The target was the sporulation-specific cell division protein Francci3_3418 from Frankia casuarinae.

Target sequence: MLRHSSTPAHVVARDLSVDYVTEEGEREAIPGTLRYDPADPFAVELILRPGEEAITWIFARALLAEGIEVPAGTGDVRIRPTRSKGQTVITVSLSSPSGHADLELAKSKVTAFLADCHGQVPAGRESNGIDWNNELHMLLRTRNT

Starting minibinder: MLEWEKEDNIVTVYYVSPDGKGQELRYELAVMDIKDGELTYISATLPEEIQKRLKAVFDEILN

Co-folded model of the target and the binder:
């Protein structure tokens, strides 16, 4: 049984079909999941299941939120809205030493996922989960020289 | 976990978490400027109460 908004913040996830775009421009659908755990309030996970083994990418929630409106990111995860067959999709480009991949996600799925995330931890309120007493105490004890 | 760095008169404060691949994701929380020995915020996405506490800590750290 799923819990509703009157409960403490909890993990949210949405399954979706992810289109892997080949070098030849063909699309291959693979199962994926977008996941958000409020215990790491700044990050989201994209979990890809092209076979038996899952591949997980972790990146900023703010990056995803920006990337659905305008091109975002300069590193190994880049996100932008693009057009595919007359519809807007969200392209997620992933880079690693072993290669790169372009993935297309339905904009509606990404938007719904972000709405779920923001229902748990609103945008701009991520730092509420930080133990400020402990963190500030640690800064004073470990002074930068 | 919080980390920070100072370059010239600019102090940047980060929240840091692992990326699952042996690296770290860094999330900028605040940027402060040192002017005439005083810290002032250039930017912050923190509640006012936390901003006051953070500034007080850095006033003590940086003397």

All structures and binding outcomes described here were computed, and none was measured in an experiment.

The first step, Lys21Trp/Leu46Thr/Arg53His, probably ranked lower than the start, which remained the running best. Binder Trp21 added target Asp76 and Ser96 to the loop's contact with Trp57, and Thr46 still met target Trp132. On the binder's helix, His53 lost arginine's hydrogen bond to target Asn133 and most of its packing against Leu136, a loss that may have outweighed the gains.

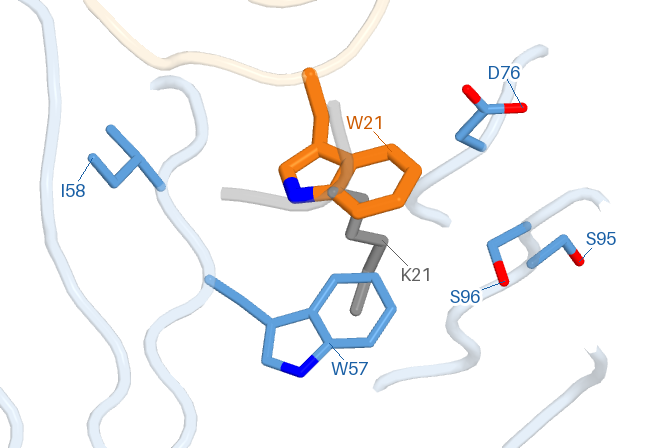
Lys21Trp with the old binder overlaid on the new pose, showing the old side chain in gray, the new in orange, and target residues including Trp57, Asp76 and Ser96 in blue. The close-ups each come from a single predicted structure, whose polar contacts are dashed; the text goes by what most predictions agree on, which may be fewer bonds.

Met1Lys left predicted binding essentially unchanged and was not kept. Either side chain at the binder's first position only grazed target Glu135, so the positive charge found no steady partner.

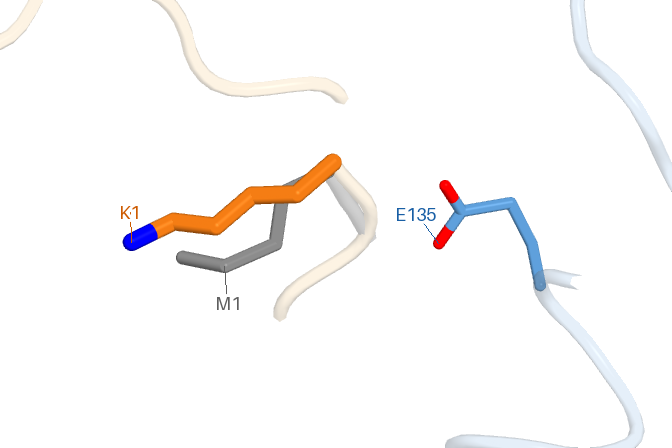
Met1Lys beside target Glu135.

Met1His/Val57Ile reduced predicted binding. His1 stayed peripheral, while Ile57 on the binder's helix kept target Leu136 and Leu140 but lost Leu139, as did binder Leu2. The extra carbon may have crowded the facing helices, though it was never tried alone.

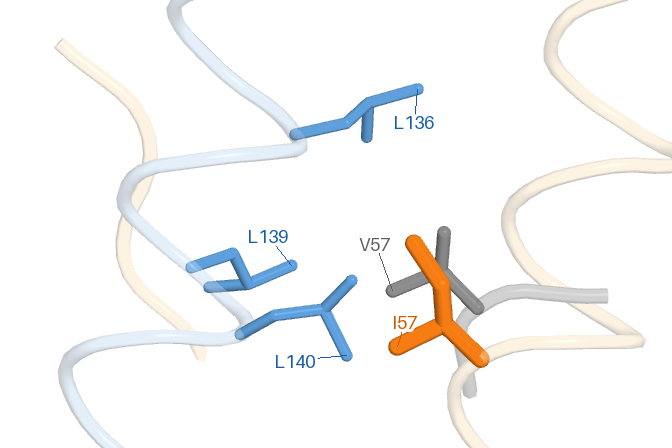
Val57Ile with target Leu136, Leu139 and Leu140.

Tyr27Thr ranked about level with the running best and was set aside. The smaller residue on the binder's third strand kept target Phe42 and gave up Ala60, suggesting that the ring was dispensable.

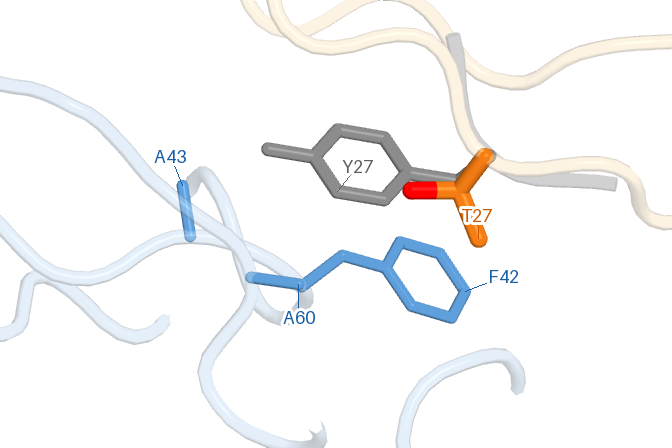
Tyr27Thr with target Phe42, Ala43 and Ala60.

With Leu29Ile, the design ranked lower. Both isomers rested against target Phe42 and Trp132 from the binder's third strand, and hydrogen bonds even appeared elsewhere, so the contacts did not explain the drop.

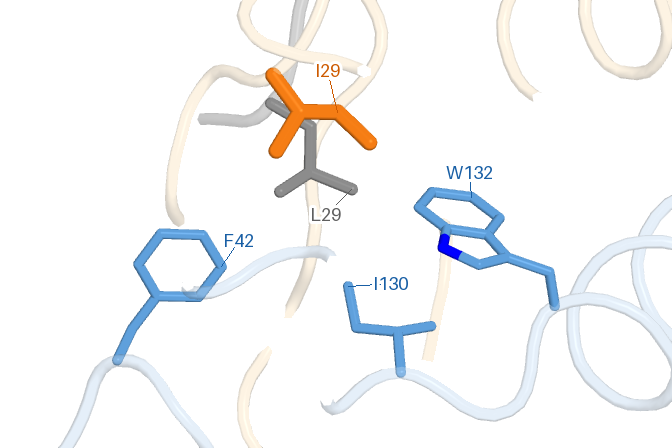
Leu29Ile among target Phe42, Ile130 and Trp132.

Lys21Asn lowered predicted binding. The binder's loop lysine had lain against target Trp57, whereas asparagine only brushed Thr56 and Ile58. A long, positively charged side chain suits an aromatic face, and the short amide probably could not replace it.

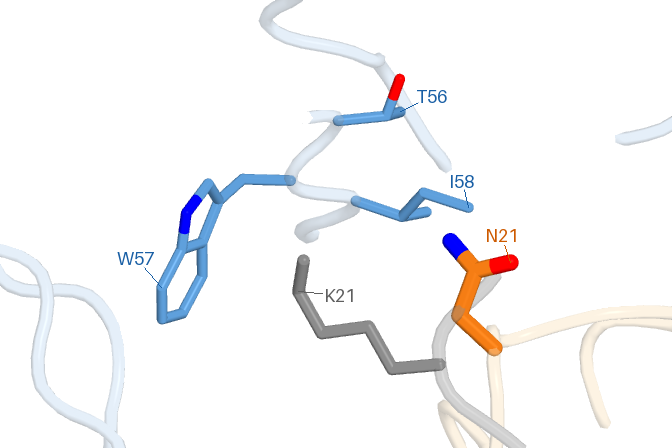
Lys21Asn near target Thr56, Trp57 and Ile58.

Gly20Phe/Ile50Gly ranked far lower, and the binder could not be placed reliably. Its Ile50 had covered target Trp132, while Gly20 had scarcely reached target Ile58. Glycine at 50 would remove that cover and could loosen the helix, and phenylalanine at 20 could strain the loop. Either might have been responsible.

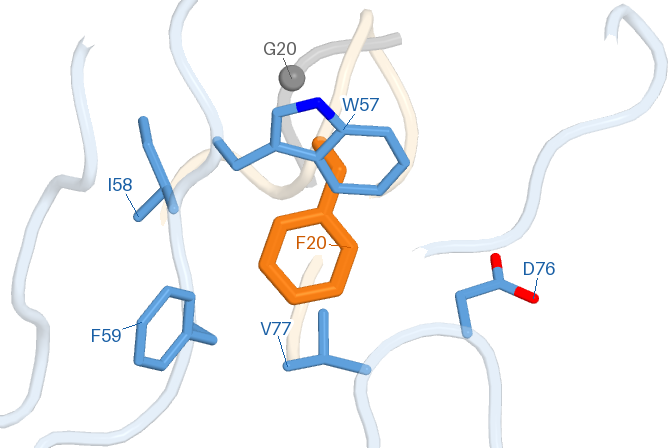
Gly20Phe with the old binder overlaid on the new pose, near target Trp57, Ile58 and Phe59.

Tyr15Trp/Arg53Met made no clear difference to predicted binding, so the start remained the running best. On the binder's second strand, Trp15 kept target Phe42 and Ile130, added Pro41 and Glu135, and hydrogen-bonded to Asp40. Binder Met53 retained target Leu136 but lost the hydrogen bond to Asn133.

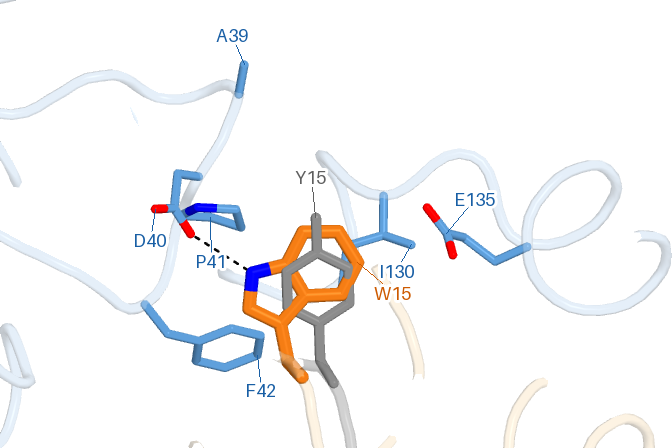
Tyr15Trp with target Asp40, Pro41, Phe42, Ile130 and Glu135.

Tyr15Trp alone improved predicted binding and became the running best. The indole again hydrogen-bonded to target Asp40 and spread across Pro41, Phe42, Ile130 and Glu135, apparently filling the site better than tyrosine. Since this design differed from the previous one only at binder position 53, methionine there seemed to have cancelled the benefit, perhaps through the missing bond to target Asn133.

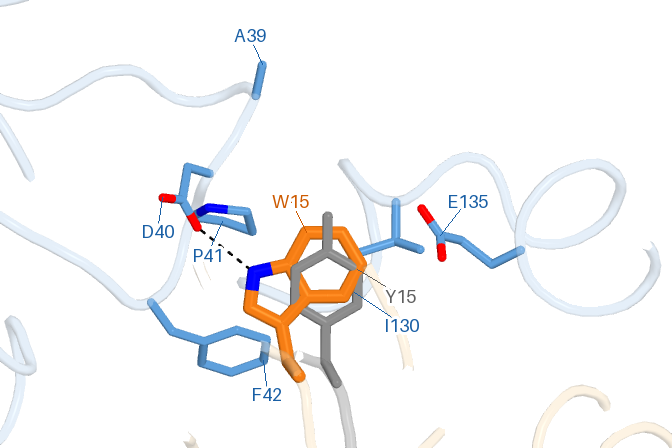
Tyr15Trp amid target Ala39 to Phe42, Ile130 and Glu135.

Ser17Val/Gly22Tyr/Leu25Trp ranked below the new running best. Binder Val17 traded a hydrogen bond to target Asp40 for nonpolar contact with Phe42, Ala43 and Phe59. Binder Tyr22 reached target Asp76, Ser96 and Pro97, while Trp25 kept target Ala60 but lost leucine's contacts with Ala43 and Phe59. Binder Leu2 also lost its backbone hydrogen bond to target Glu135, so the added bulk may have shifted the sheet.

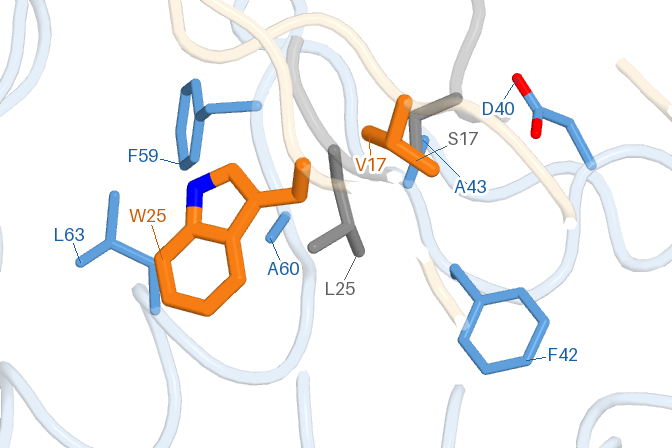
Ser17Val and Leu25Trp with the old binder overlaid on the new pose, near target Asp40, Phe42, Phe59 and Ala60.

After Pro18Arg/Leu29Trp, predicted binding was reduced. Binder Arg18 hardly met the target, whereas Trp29 extended beyond target Phe42 to Ser127, Ile130 and Trp132. Binder Tyr27 and Val57 lost target Ala60 and Leu136 respectively, hinting that the large ring was accommodated at the expense of other packing.

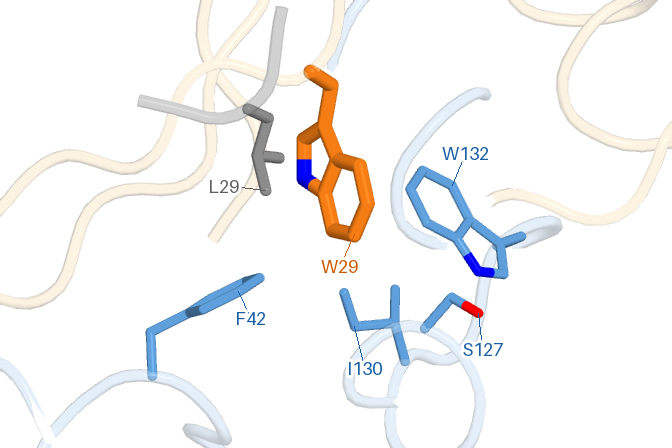
Leu29Trp with target Phe42, Ser127, Ile130 and Trp132.

Gln23Leu/Tyr27Val/Ile50Phe sharply reduced predicted binding and gave no trustworthy model of the complex. The replaced binder residues had contacted target Trp57, Phe42 with Ala60, and Trp132, respectively. As in the earlier collapse, binder Ile50 had been replaced, which made it a suspect without isolating it.

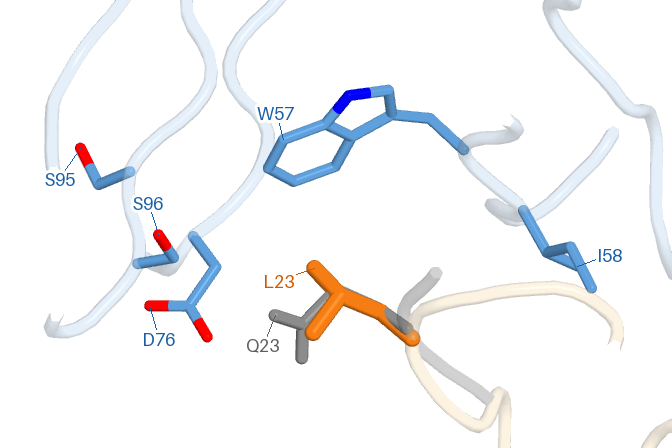
Gln23Leu near target Trp57, Ile58 and Asp76.

Pro18Arg/Gln23Asn/Tyr27Thr ranked higher, and all three changes were carried forward. Binder Arg18 skimmed target Asp40 and Ile58, Asn23 gave up glutamine's packing against target Trp57, and Thr27 held target Phe42 without Ala60. These sparser contacts did not account for the gain, and no single change could be credited.

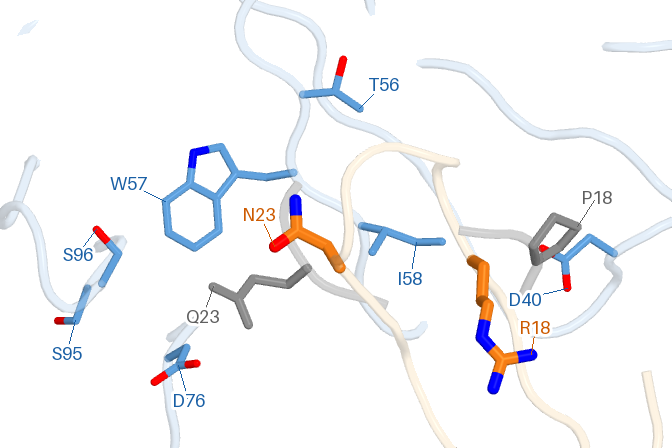
Gln23Asn and Pro18Arg with target Asp40, Thr56, Trp57 and Ile58.

Gly20Pro/Lys21Asn/Arg53Leu ranked lower than that running best. The binder's new loop residues made only glancing contact. Its Leu53 lost the hydrogen bond to target Asn133 and most contact with Leu136, and its Trp15 lost target Pro41. This fitted a preference for arginine at 53, although the loop changes may also have contributed.

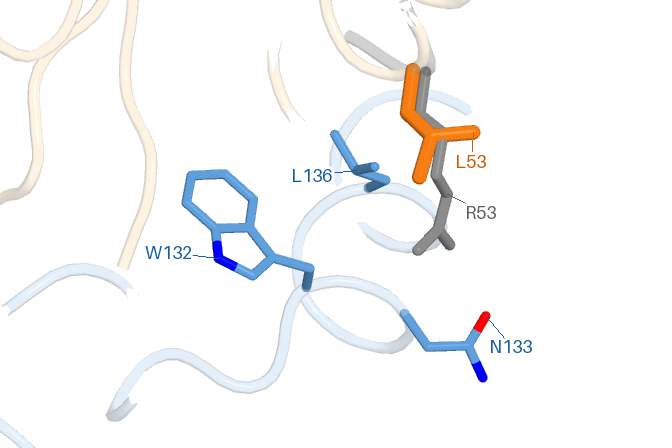
Arg53Leu beside target Trp132, Asn133 and Leu136.

Asp8Gly/Phe58Met slightly improved predicted binding, and both changes were kept. Binder position 8 had no lasting target contact either way, and Met58 touched target Leu139 less than phenylalanine had. However, binder Leu54 and Ile61 gained target Leu136 and Leu140 respectively, and binder Glu60 made a backbone hydrogen bond to target Arg143. The helix may have settled closer, though neither change was tested separately.

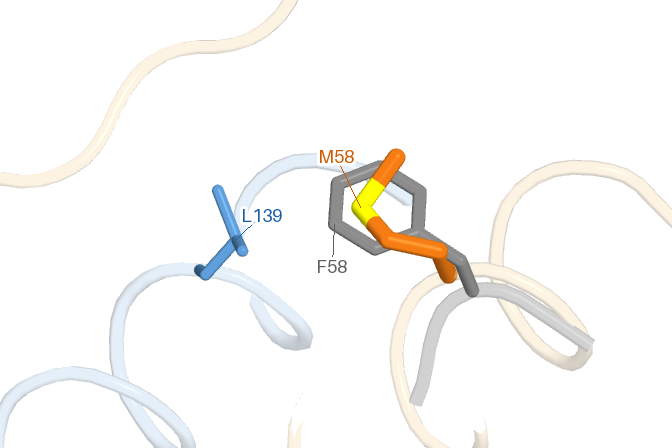
Phe58Met beside target Leu139.

With Met1Pro, the ranking stayed about the same and the running best stood. Proline, like methionine and lysine, made only faint contact with target Glu135, suggesting that the binder's first side chain mattered little.

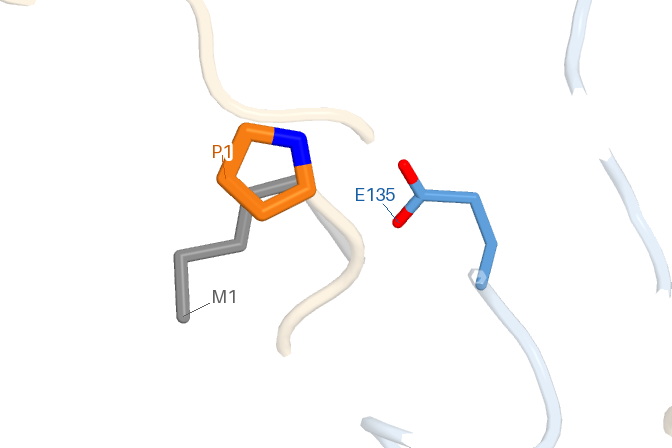
Met1Pro beside target Glu135.

Ile61Tyr reduced predicted binding. Near the end of the binder's helix, isoleucine had met target Leu139, Leu140 and Arg143, but tyrosine kept only Arg143. Binder Glu60 also lost target Leu140. The long, polar-tipped ring probably fitted the leucine surface less well than a compact aliphatic group.

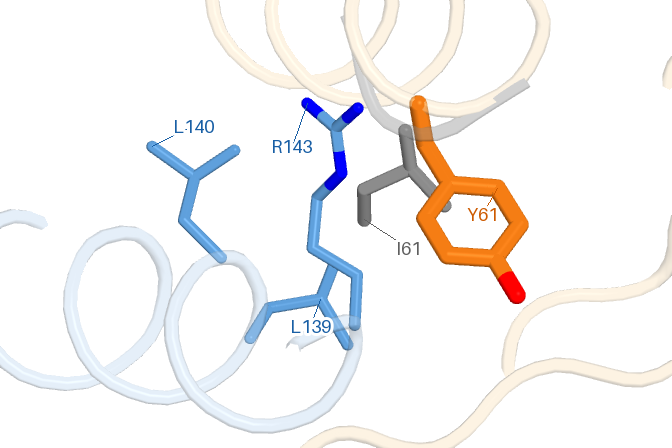
Ile61Tyr with target Leu139, Leu140 and Arg143.

Thr27Tyr/Pro47Ser left predicted binding about level and was not adopted. Binder Tyr27 regained target Ala60, while Ser47 lost proline's faint touch on target Ser127, and contacts elsewhere came and went. The ring at 27 again seemed to offer no clear advantage.

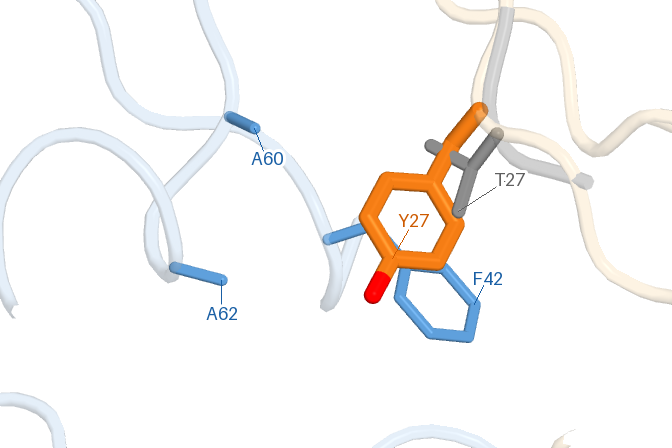
Thr27Tyr with target Phe42, Ala60 and Ala62.

The best design overall carried Asp8Gly/Tyr15Trp/Pro18Arg/Gln23Asn/Tyr27Thr/Phe58Met. It ranked far higher than the start, and its interface was predicted with confidence.

Final sequence: MLEWEKEGNIVTVYWVSRDGKGNELRTELAVMDIKDGELTYISATLPEEIQKRLKAVMDEILN

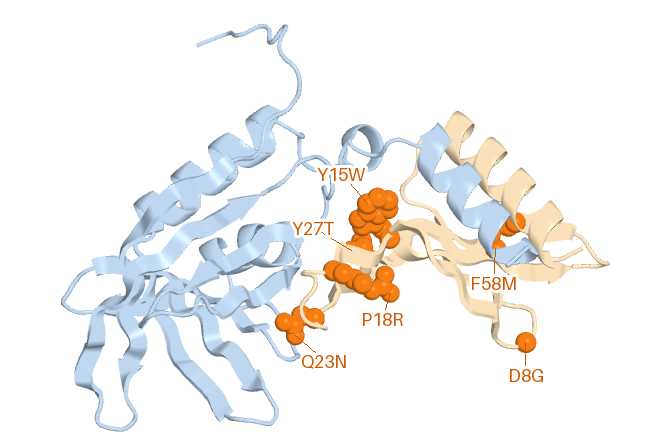
The final complex, with the target in pale blue, the binder in pale orange and the side chains that differ from the start as orange spheres.

The predictions favored a binder whose sheet covered the region around target Phe42 and whose helix lay along target Trp132 to Arg143. On the sheet, tryptophan at 15 was the only isolated gain, combining broad packing with a hydrogen bond to target Asp40, which binder Ser17 also engaged. Leucines at binder positions 2, 25 and 29 supplied nonpolar contact, and either threonine or tyrosine served at 27. On the helical side, the favored design set Leu46 and Ile50 against target Trp132 and bonded Arg53 to target Asn133. Its aliphatic Leu54, Val57 and Ile61 covered target Leu136, Leu139 and Leu140, and its Glu60 formed a salt bridge with target Arg143.

As single changes, the predictions disfavored isoleucine at binder position 29, tyrosine at 61 and, in the starting design, asparagine at 21. Combined changes argued less directly against replacing Ile50 or Arg53, or enlarging positions 25, 29 and 57. Extra bulk clearly helped predicted binding only at 15, where it also brought a hydrogen bond.